# Reading a nanobody interface around one target leucine

One leucine on this target is touched by three different binder residues, and much of the site is arranged around it. It sits near the end of a helix, just before a loop, with greasy neighbors on one side and charged ones on the other. The target is an XRE family transcriptional regulator from Pseudomonadaceae, possibly one domain of it, and the binder is a nanobody. Nothing here was tested in a laboratory: structures and effects on binding alike are computed.

Target sequence: MGQVLKPAIGEAIRIFRSARKHSQEGLGPSQSYISTLEKGRTRNATLIKIDQIGETLDVHPLSILAAAYRLANPEVSLRELFERIERELSEVDI

Starting nanobody: QVKLEESGGGSVQAGGSLRLSCAASGHIDSIHSGGWFRQVPGKEREGVARIFGAGGILWYADSVRDRFTISQDNAKNTVYLQMNSLKLEDTAIYYCTLVLTPPSYVLGLETVWGQGTQVTVSS

Folding the sequences together gives this model.
Amino acid sequence: MGQVLKPAIGEAIRIFRSARKHSQEGLGPSQSYISTLEKGRTRNATLIKIDQIGETLDVHPLSILAAAYRLANPEVSLRELFERIERELSEVDI
Amino acid sequence: QVKLEESGGGSVQAGGSLRLSCAASGHIDSIHSGGWFRQVPGKEREGVARIFGAGGILWYADSVRDRFTISQDNAKNTVYLQMNSLKLEDTAIYYCTLVLTPPSYVLGLETVWGQGTQVTVSS
Repeated sequence: MGQVLKPAIGEAIRIFRSARKHSQEGLGPSQSYISTLEKGRTRNATLIKIDQIGETLDVHPLSILAAAYRLANPEVSLRELFERIERELSEVDI
Repeated sequence: QVKLEESGGGSVQAGGSLRLSCAASGHIDSIHSGGWFRQVPGKEREGVARIFGAGGILWYADSVRDRFTISQDNAKNTVYLQMNSLKLEDTAIYYCTLVLTPPSYVLGLETVWGQGTQVTVSS
């Protein structure tokens, strides 16, 4: 799971960046970091980095993560994923 | 709606090779990921090989690394799995999948699965 998530996060970022017509520069993290991340070649993206990218692109960081998980785990639909999330949050009274 | 046609499966002796093909039919704007999963009856489906983005960023399960090669021909909307040095434990039903953007009328990501092709490796 985690190993396949790296290239999936990179592609999710590229998809949203392309939809917003944004270059790799100015996303918060350096252009070199973004390029490496989109190519799936480096360490896991930190949550802080995903949040920075989302803020710049005007995309919720959870949207980036949801796209990444959908790309990584094509057997699980977006609806199934969110139903699980809602159930798990309810289990801890949130 | 996009359909996937899988081919190339069959029976082979251990040590042999097979090449699976997964051809997408229909109109496709872009392919964001492709891959092959396999399933032995009674077990969960497992990922075998994945390809991401236009640059061909690759992932392989440890059990097939250095023996299997995934590739993509964007002009033909086809993903291939070259399987070399096949082992008895590679026997499974193999499913291809694509995550893609359909025609502009339908926005977003769509996941499509093949119907599966049997690969049987015998000693």

Residues are numbered sequentially along each chain, not by an antibody scheme. The leucine is Leu71. In the starting model, binder Arg50 hydrogen-bonds through its side chain to the backbone of Leu71 and Ala72, while Phe52 and Val99 rest against the Leu71 side chain. Phe52 also covers target Val4, Pro7 and Ala8. Binder His32 hydrogen-bonds to Glu11, and Leu109 makes a backbone hydrogen bond to Arg70. Each variant below is built on the incumbent, the best design so far.

## The CDR2 tip and the CDR3 stretch facing Arg70

What happens with A54P, at the tip of the binder's CDR2? The variant ranks better and becomes the incumbent. Ala54 has no steady contact with the target, whereas Pro54 lies against target Arg14. The larger nonpolar ring probably helps by covering part of that long side chain.

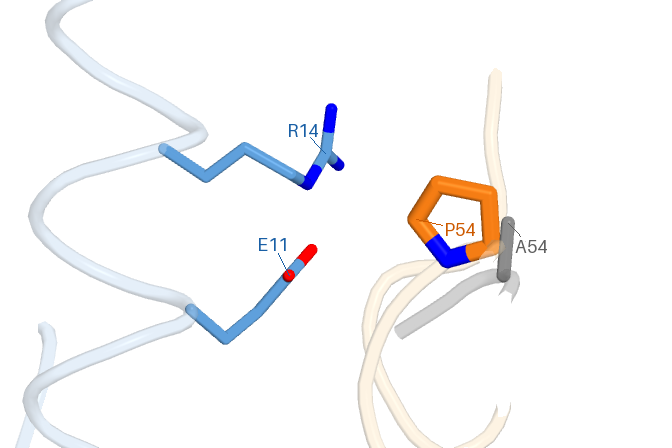
Close-up of A54P, with the old side chain in gray, the new one in orange and target residues Glu11 and Arg14 in blue. The close-ups each come from a single predicted structure, whose polar contacts are dashed; the text goes by what most predictions agree on, which may be fewer bonds.

Can CDR3 take a positive charge through L109R? By the model, this variant is far less likely to bind, so the incumbent stays. Leu109 makes a backbone hydrogen bond to target Arg70; with Arg109 the model cannot settle on a placement, and no new contacts can be read. A plausible reason is repulsion between two positive charges, Arg109 and Arg70.

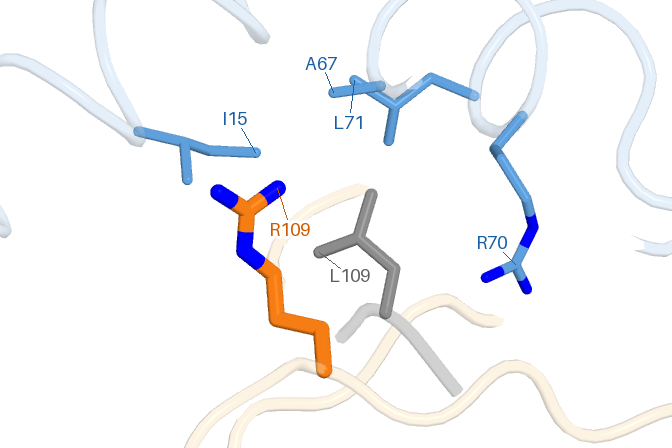
Close-up of L109R, laid onto the earlier design's pose, with target residues Ile15, Ala67, Arg70 and Leu71.

Next door, does the length of an acidic side chain matter in E110D? Predicted binding is essentially unchanged, and the incumbent stays. Glu110 only grazes target Arg70, and Asp110 does the same. The substitution keeps the negative charge, which likely explains why so little changes.

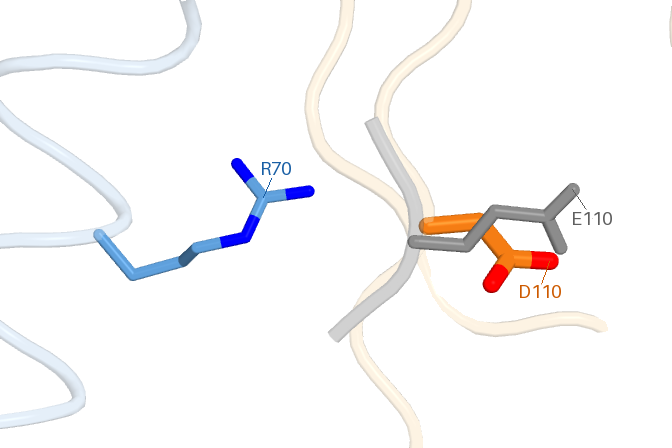
Close-up of E110D beside target residue Arg70.

What if CDR2 and CDR3 change together, as G53S + L107D + L109P? The variant ranks far worse and is not kept. In the incumbent, Gly53 lightly touches target Glu11, Leu107 sits against Phe16, and Leu109 holds its backbone hydrogen bond to Arg70. The variant has no reliable placement. Putting a charged aspartate where leucine meets phenylalanine is a likely problem, but the three substitutions cannot be separated.

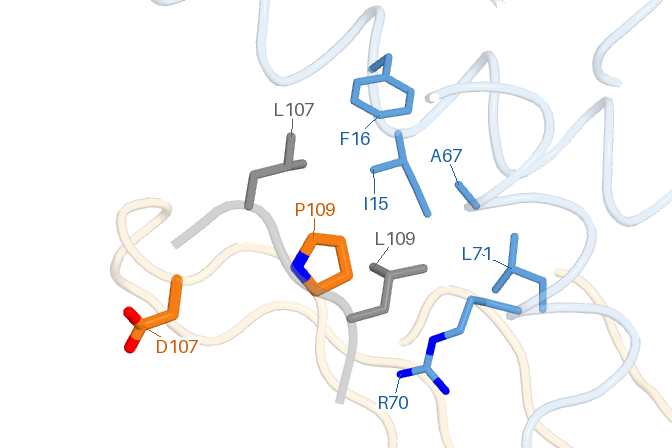
Close-up of L109P and L107D, with target residues Ile15, Phe16, Ala67, Arg70 and Leu71.

## The body of CDR2 and the start of CDR3

How does the interface respond to R50P + F52L + I57K? It is predicted to bind far worse, and the incumbent stands. Arg50 reaches the backbone of target Leu71 and Ala72, Phe52 covers the greasy patch around Leu71, and Ile57 leans on Lys39. None of these contacts can be traced in the variant, whose placement is unresolved. Proline has no side-chain group to replace arginine's hydrogen bonds, which may contribute, though no single substitution can be blamed.

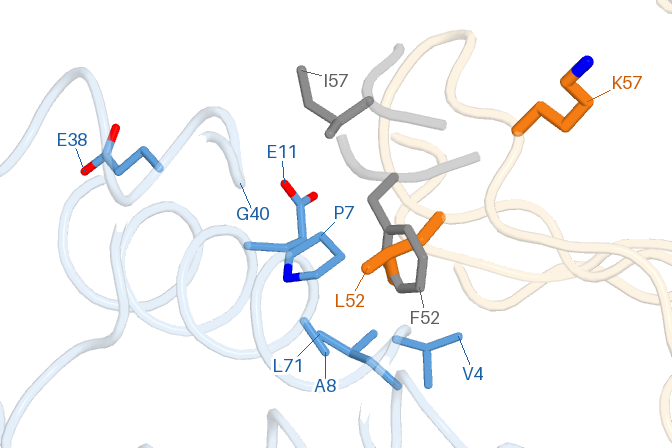
Close-up of F52L and I57K, with target residues Val4, Pro7, Ala8, Glu11, Glu38, Gly40 and Leu71.

And G55D + I57V + T97M, which touches both CDR2 and CDR3? This variant ranks higher, and all three substitutions are carried forward. Asp55 comes lightly near target Lys39, where Gly55 has no steady contact. Val57 keeps Lys39 and adds Pro7, while Met97 rests firmly on Pro74, which Thr97 only grazes. Elsewhere, binder Arg45 gains a salt bridge with Glu75, and Trp113 loses Pro74. The added nonpolar contact may help, but the credit is shared.

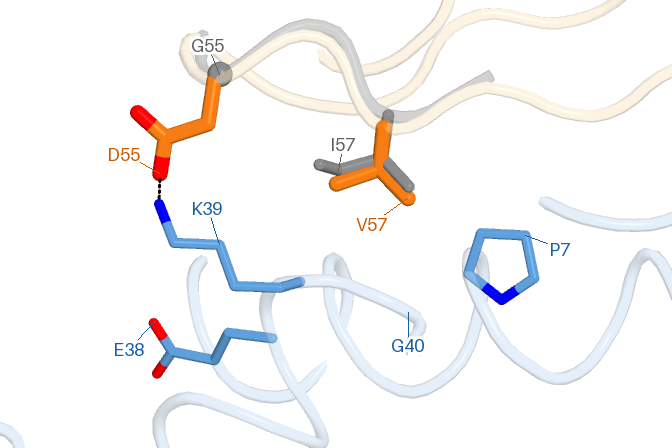
Close-up of I57V and G55D, with target residues Pro7, Glu38, Lys39 and Gly40.

Does the incumbent depend on its new methionine? D29Y + M97T + E110D restores the original threonine at 97 and also alters CDR1 and late CDR3. Predicted binding is about the same, so the incumbent is retained. Thr97 again only brushes target Pro74, position 29 has no steady contact either way, and residue 110 still grazes Arg70. Arg45 loses its salt bridge with Glu75, Leu109 trades Leu71 for Ala67, and Trp113 regains Pro74. These gains and losses may offset one another.

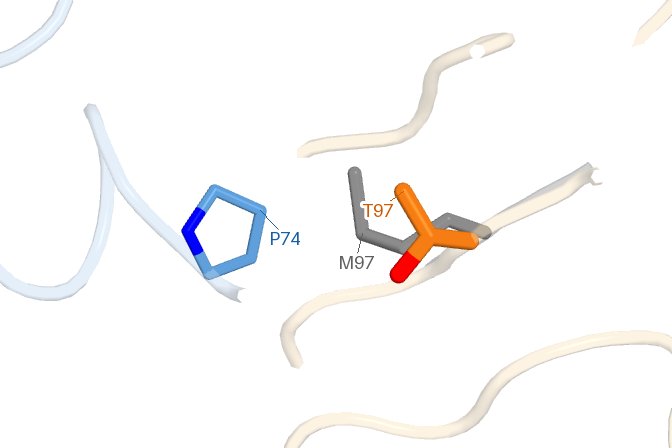
Close-up of M97T beside target residue Pro74.

Would a more polar CDR2 tip do better, with G53V + P54S + D55G? It ranks far worse, and the incumbent stays. Yet Ser54 keeps Arg14 and gains hydrogen bonds to target Glu11 and to the backbone of Glu38, and binder Trp59 gains one to Gln3. Val53 still only skims Glu11, and Gly55 makes only slight contacts. Arg45 loses Glu75 and Leu109 loses Leu71, but the contacts do not really account for so large a drop. A longer list of hydrogen bonds does not guarantee a better prediction.

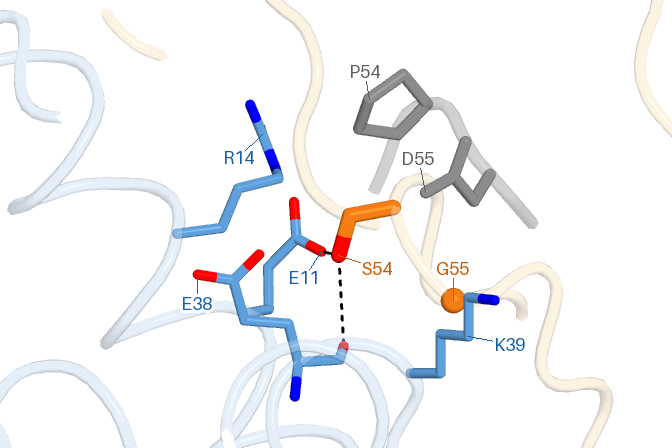
Close-up of P54S and D55G, with target residues Glu11, Arg14, Glu38 and Lys39.

## From CDR1 across the greasy patch to CDR3

Can a bigger ring in CDR1 make up for a changed CDR2, as in H32W + F52M + P54D? By the model, this variant is far less likely to bind, and it is set aside. Trp32 gains target Pro7, Ala8 and Leu71 but gives up the hydrogen bond to Glu11 and the contact with Ile15. Met52 keeps only Val4 and Pro7 of Phe52's wider footprint, and Asp54 loses Arg14. The whole pose shifts, trading Arg45's salt bridge with Glu75 for one between Asp55 and Arg41. The reduced cover over the greasy patch probably matters, though the effects are entangled.

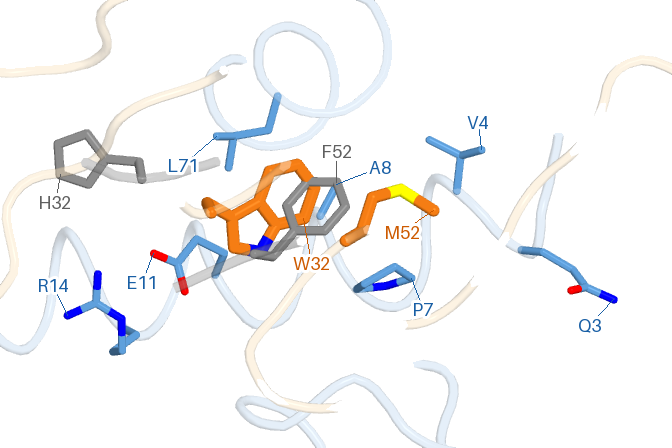
Close-up of H32W and F52M, with target residues Gln3, Val4, Pro7, Ala8, Glu11, Arg14 and Leu71.

What does V99I + L100Y + G108S do within CDR3? Predicted binding is improved, and the trio joins the incumbent. Val99 touches target Leu71; Ile99 touches both Leu71 and Pro74. Binder Trp113 also regains Pro74. Positions 100 and 108 have no steady target contact before or after. Isoleucine's slightly larger nonpolar side chain is a reasonable partial explanation, but the other two substitutions are not ruled out.

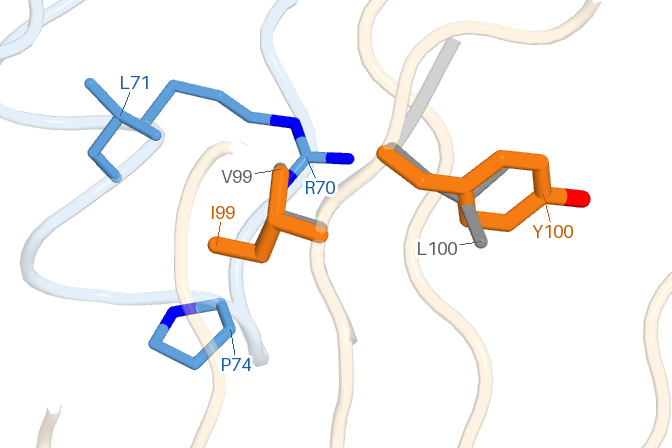
Close-up of V99I and L100Y, with target residues Arg70, Leu71 and Pro74.

How does W59L + I99T + T111V compare? It ranks worse, so the incumbent holds. Leu59 keeps target Val4 and adds Pro7, but Thr99 loses Pro74, and Val111 swaps a hydrogen bond to Arg70 for nonpolar contact with Arg70 and Pro74. Leu109 also drops its backbone hydrogen bond to Arg70 while gaining Ala67, and Phe52 loses Glu11. Valine's side chain cannot hydrogen-bond as threonine's does, which may be part of the cost.

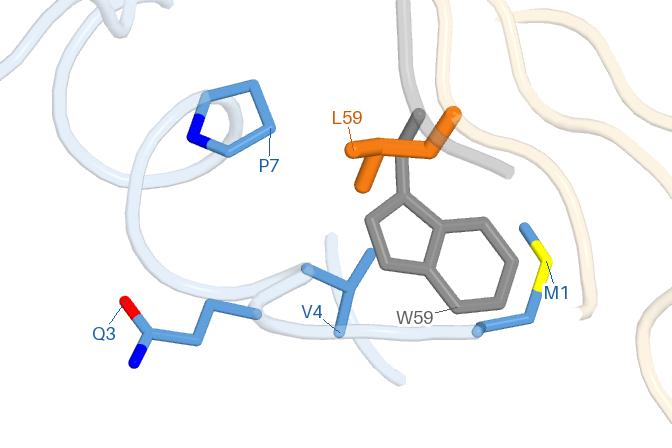
Close-up of W59L, with target residues Met1, Gln3, Val4 and Pro7.

Is an aromatic side chain welcome at position 109, as L109Y? Here a single substitution gives a cleaner answer: it is predicted to bind worse, and the incumbent stays. Leu109 now touches target Ile15, Arg70 and Leu71 and makes its backbone hydrogen bond to Arg70. Tyr109 keeps Arg70 and Leu71 but loses Ile15 and the hydrogen bond. The bulkier, more polar side chain probably suits this spot less well.

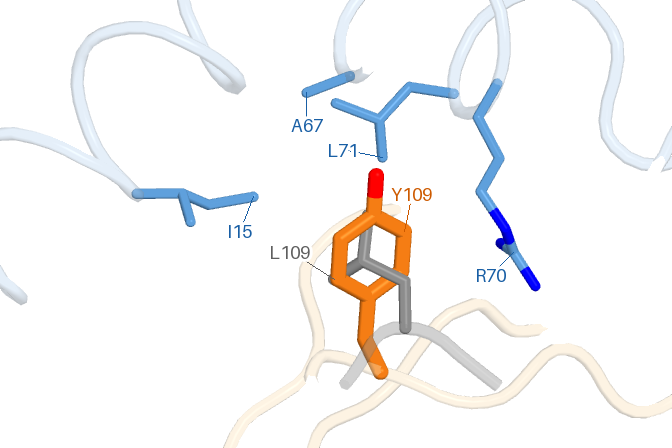
Close-up of L109Y, with target residues Ile15, Ala67, Arg70 and Leu71.

## The Lys39 edge, the patch and the helix near Ile15

How much does a salt bridge at the edge contribute? D55G tests it alone. Predicted binding is about the same, and the incumbent is kept. Asp55 pairs with target Lys39, and Gly55 has no steady contact, so the opposite charges appear to add little here. This also makes D55G an unlikely main cause of the earlier drop with G53V + P54S + D55G, although the incumbent has changed since.

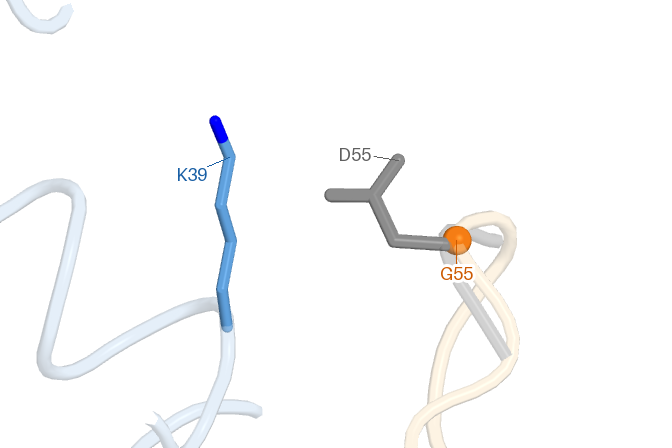
Close-up of D55G beside target residue Lys39.

If phenylalanine suits position 52, might a larger aromatic suit it too, in F52W + G53N + I99T? The variant ranks far lower and is not adopted. Phe52 covers target Val4, Pro7, Ala8, Glu11 and Leu71, and Ile99 spans Leu71 and Pro74; the variant yields no dependable placement in which to look for either. Tryptophan may simply be too large for phenylalanine's place, but the other substitutions share the suspicion.

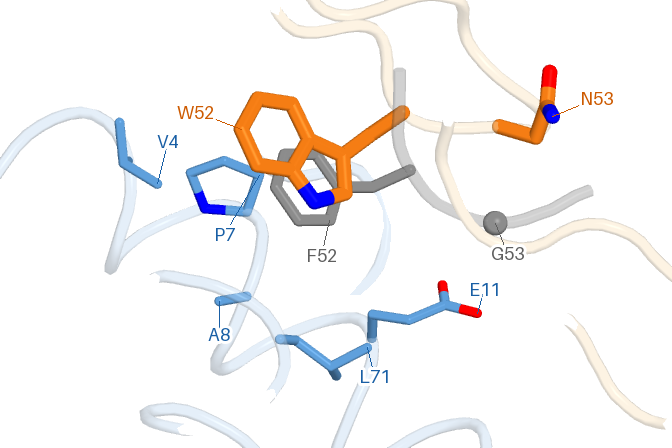
Close-up of F52W and G53N, with target residues Val4, Pro7, Ala8, Glu11 and Leu71.

Does the shape of a greasy side chain matter in L107I? Predicted binding is virtually unchanged, and the incumbent stays. Leu107 rests on target Ile15; Ile107 does too and adds Ala19. The two side chains are alike in size and polarity, which fits the near tie.

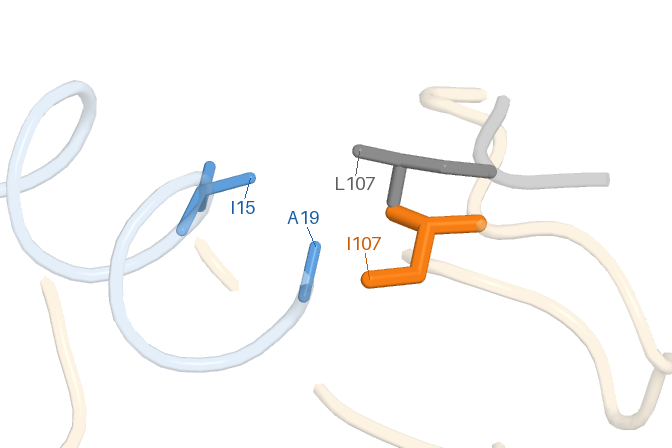
Close-up of L107I, with target residues Ile15 and Ala19.

What follows from S30R + S33A + V57T, spread over CDR1 and CDR2? This variant is predicted to bind worse, leaving the incumbent in place. Arg30 brings a positive charge close to target Arg14, a likely source of repulsion. Ala33 just meets Leu71, and Thr57 keeps Pro7 but loses Lys39. Arg50 gains Val4, while Phe52 loses Glu11, Asp55 loses Lys39 and Leu109 loses Leu71. The blame cannot be divided.

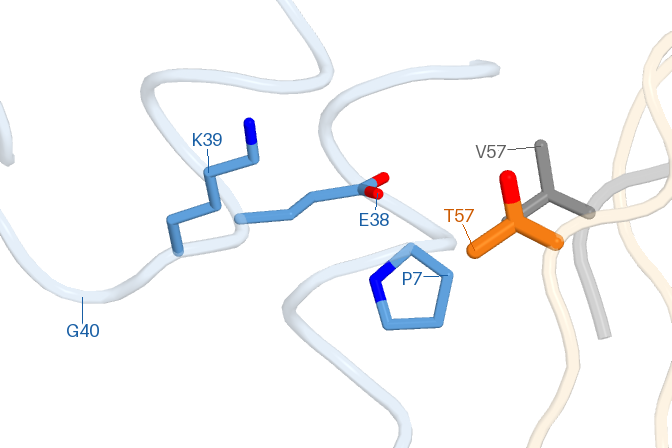
Close-up of V57T, with target residues Pro7, Glu38, Lys39 and Gly40.

## The design that stands

The best design carries A54P + G55D + I57V + T97M + V99I + L100Y + G108S. It ranks far better than the starting nanobody, and its modelled interface is held with moderate confidence.

Best design: QVKLEESGGGSVQAGGSLRLSCAASGHIDSIHSGGWFRQVPGKEREGVARIFGPDGVLWYADSVRDRFTISQDNAKNTVYLQMNSLKLEDTAIYYCMLIYTPPSYVLSLETVWGQGTQVTVSS

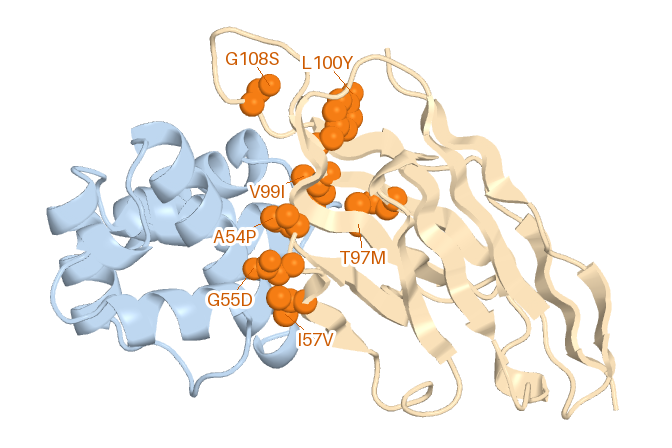
The whole final complex, with the target in pale blue, the binder in pale orange and the side chains that differ from the start as orange spheres.

## What this target wants from a binder

The predictions favor a greasy center around target Leu71, framed by a few well-placed polar contacts. Phenylalanine at binder position 52 covers the patch formed by Val4, Pro7, Ala8 and Leu71; leucine, methionine and tryptophan all appear in much weaker variants, though always alongside other substitutions. Isoleucine at 99 is favored for reaching Leu71 and Pro74, and threonine there appears only in variants that rank lower, again in company.

Position 109 has the clearest evidence. Leucine is favored, while arginine and tyrosine each do worse alone, arginine by far the more. At 107, leucine and isoleucine are nearly interchangeable, and a charged aspartate is best avoided, with the caution that it was tried only in a group.

Among polar contacts, the predictions favor keeping Arg50 against the backbone of Leu71 and Ala72, His32 on Glu11, and Thr111 on Arg70. Changes at each coincide with weaker predictions, but none was tried alone. Proline at 54, resting on Arg14, is supported by a single substitution.

Some positions are forgiving. Asp55 can lose its salt bridge with Lys39 at little predicted cost, and glutamate and aspartate at 110 look equivalent. The main thing to avoid is extra positive charge facing Arg70 and, less certainly, Arg14. Contacts are best read as clues: more of them does not always mean a better prediction.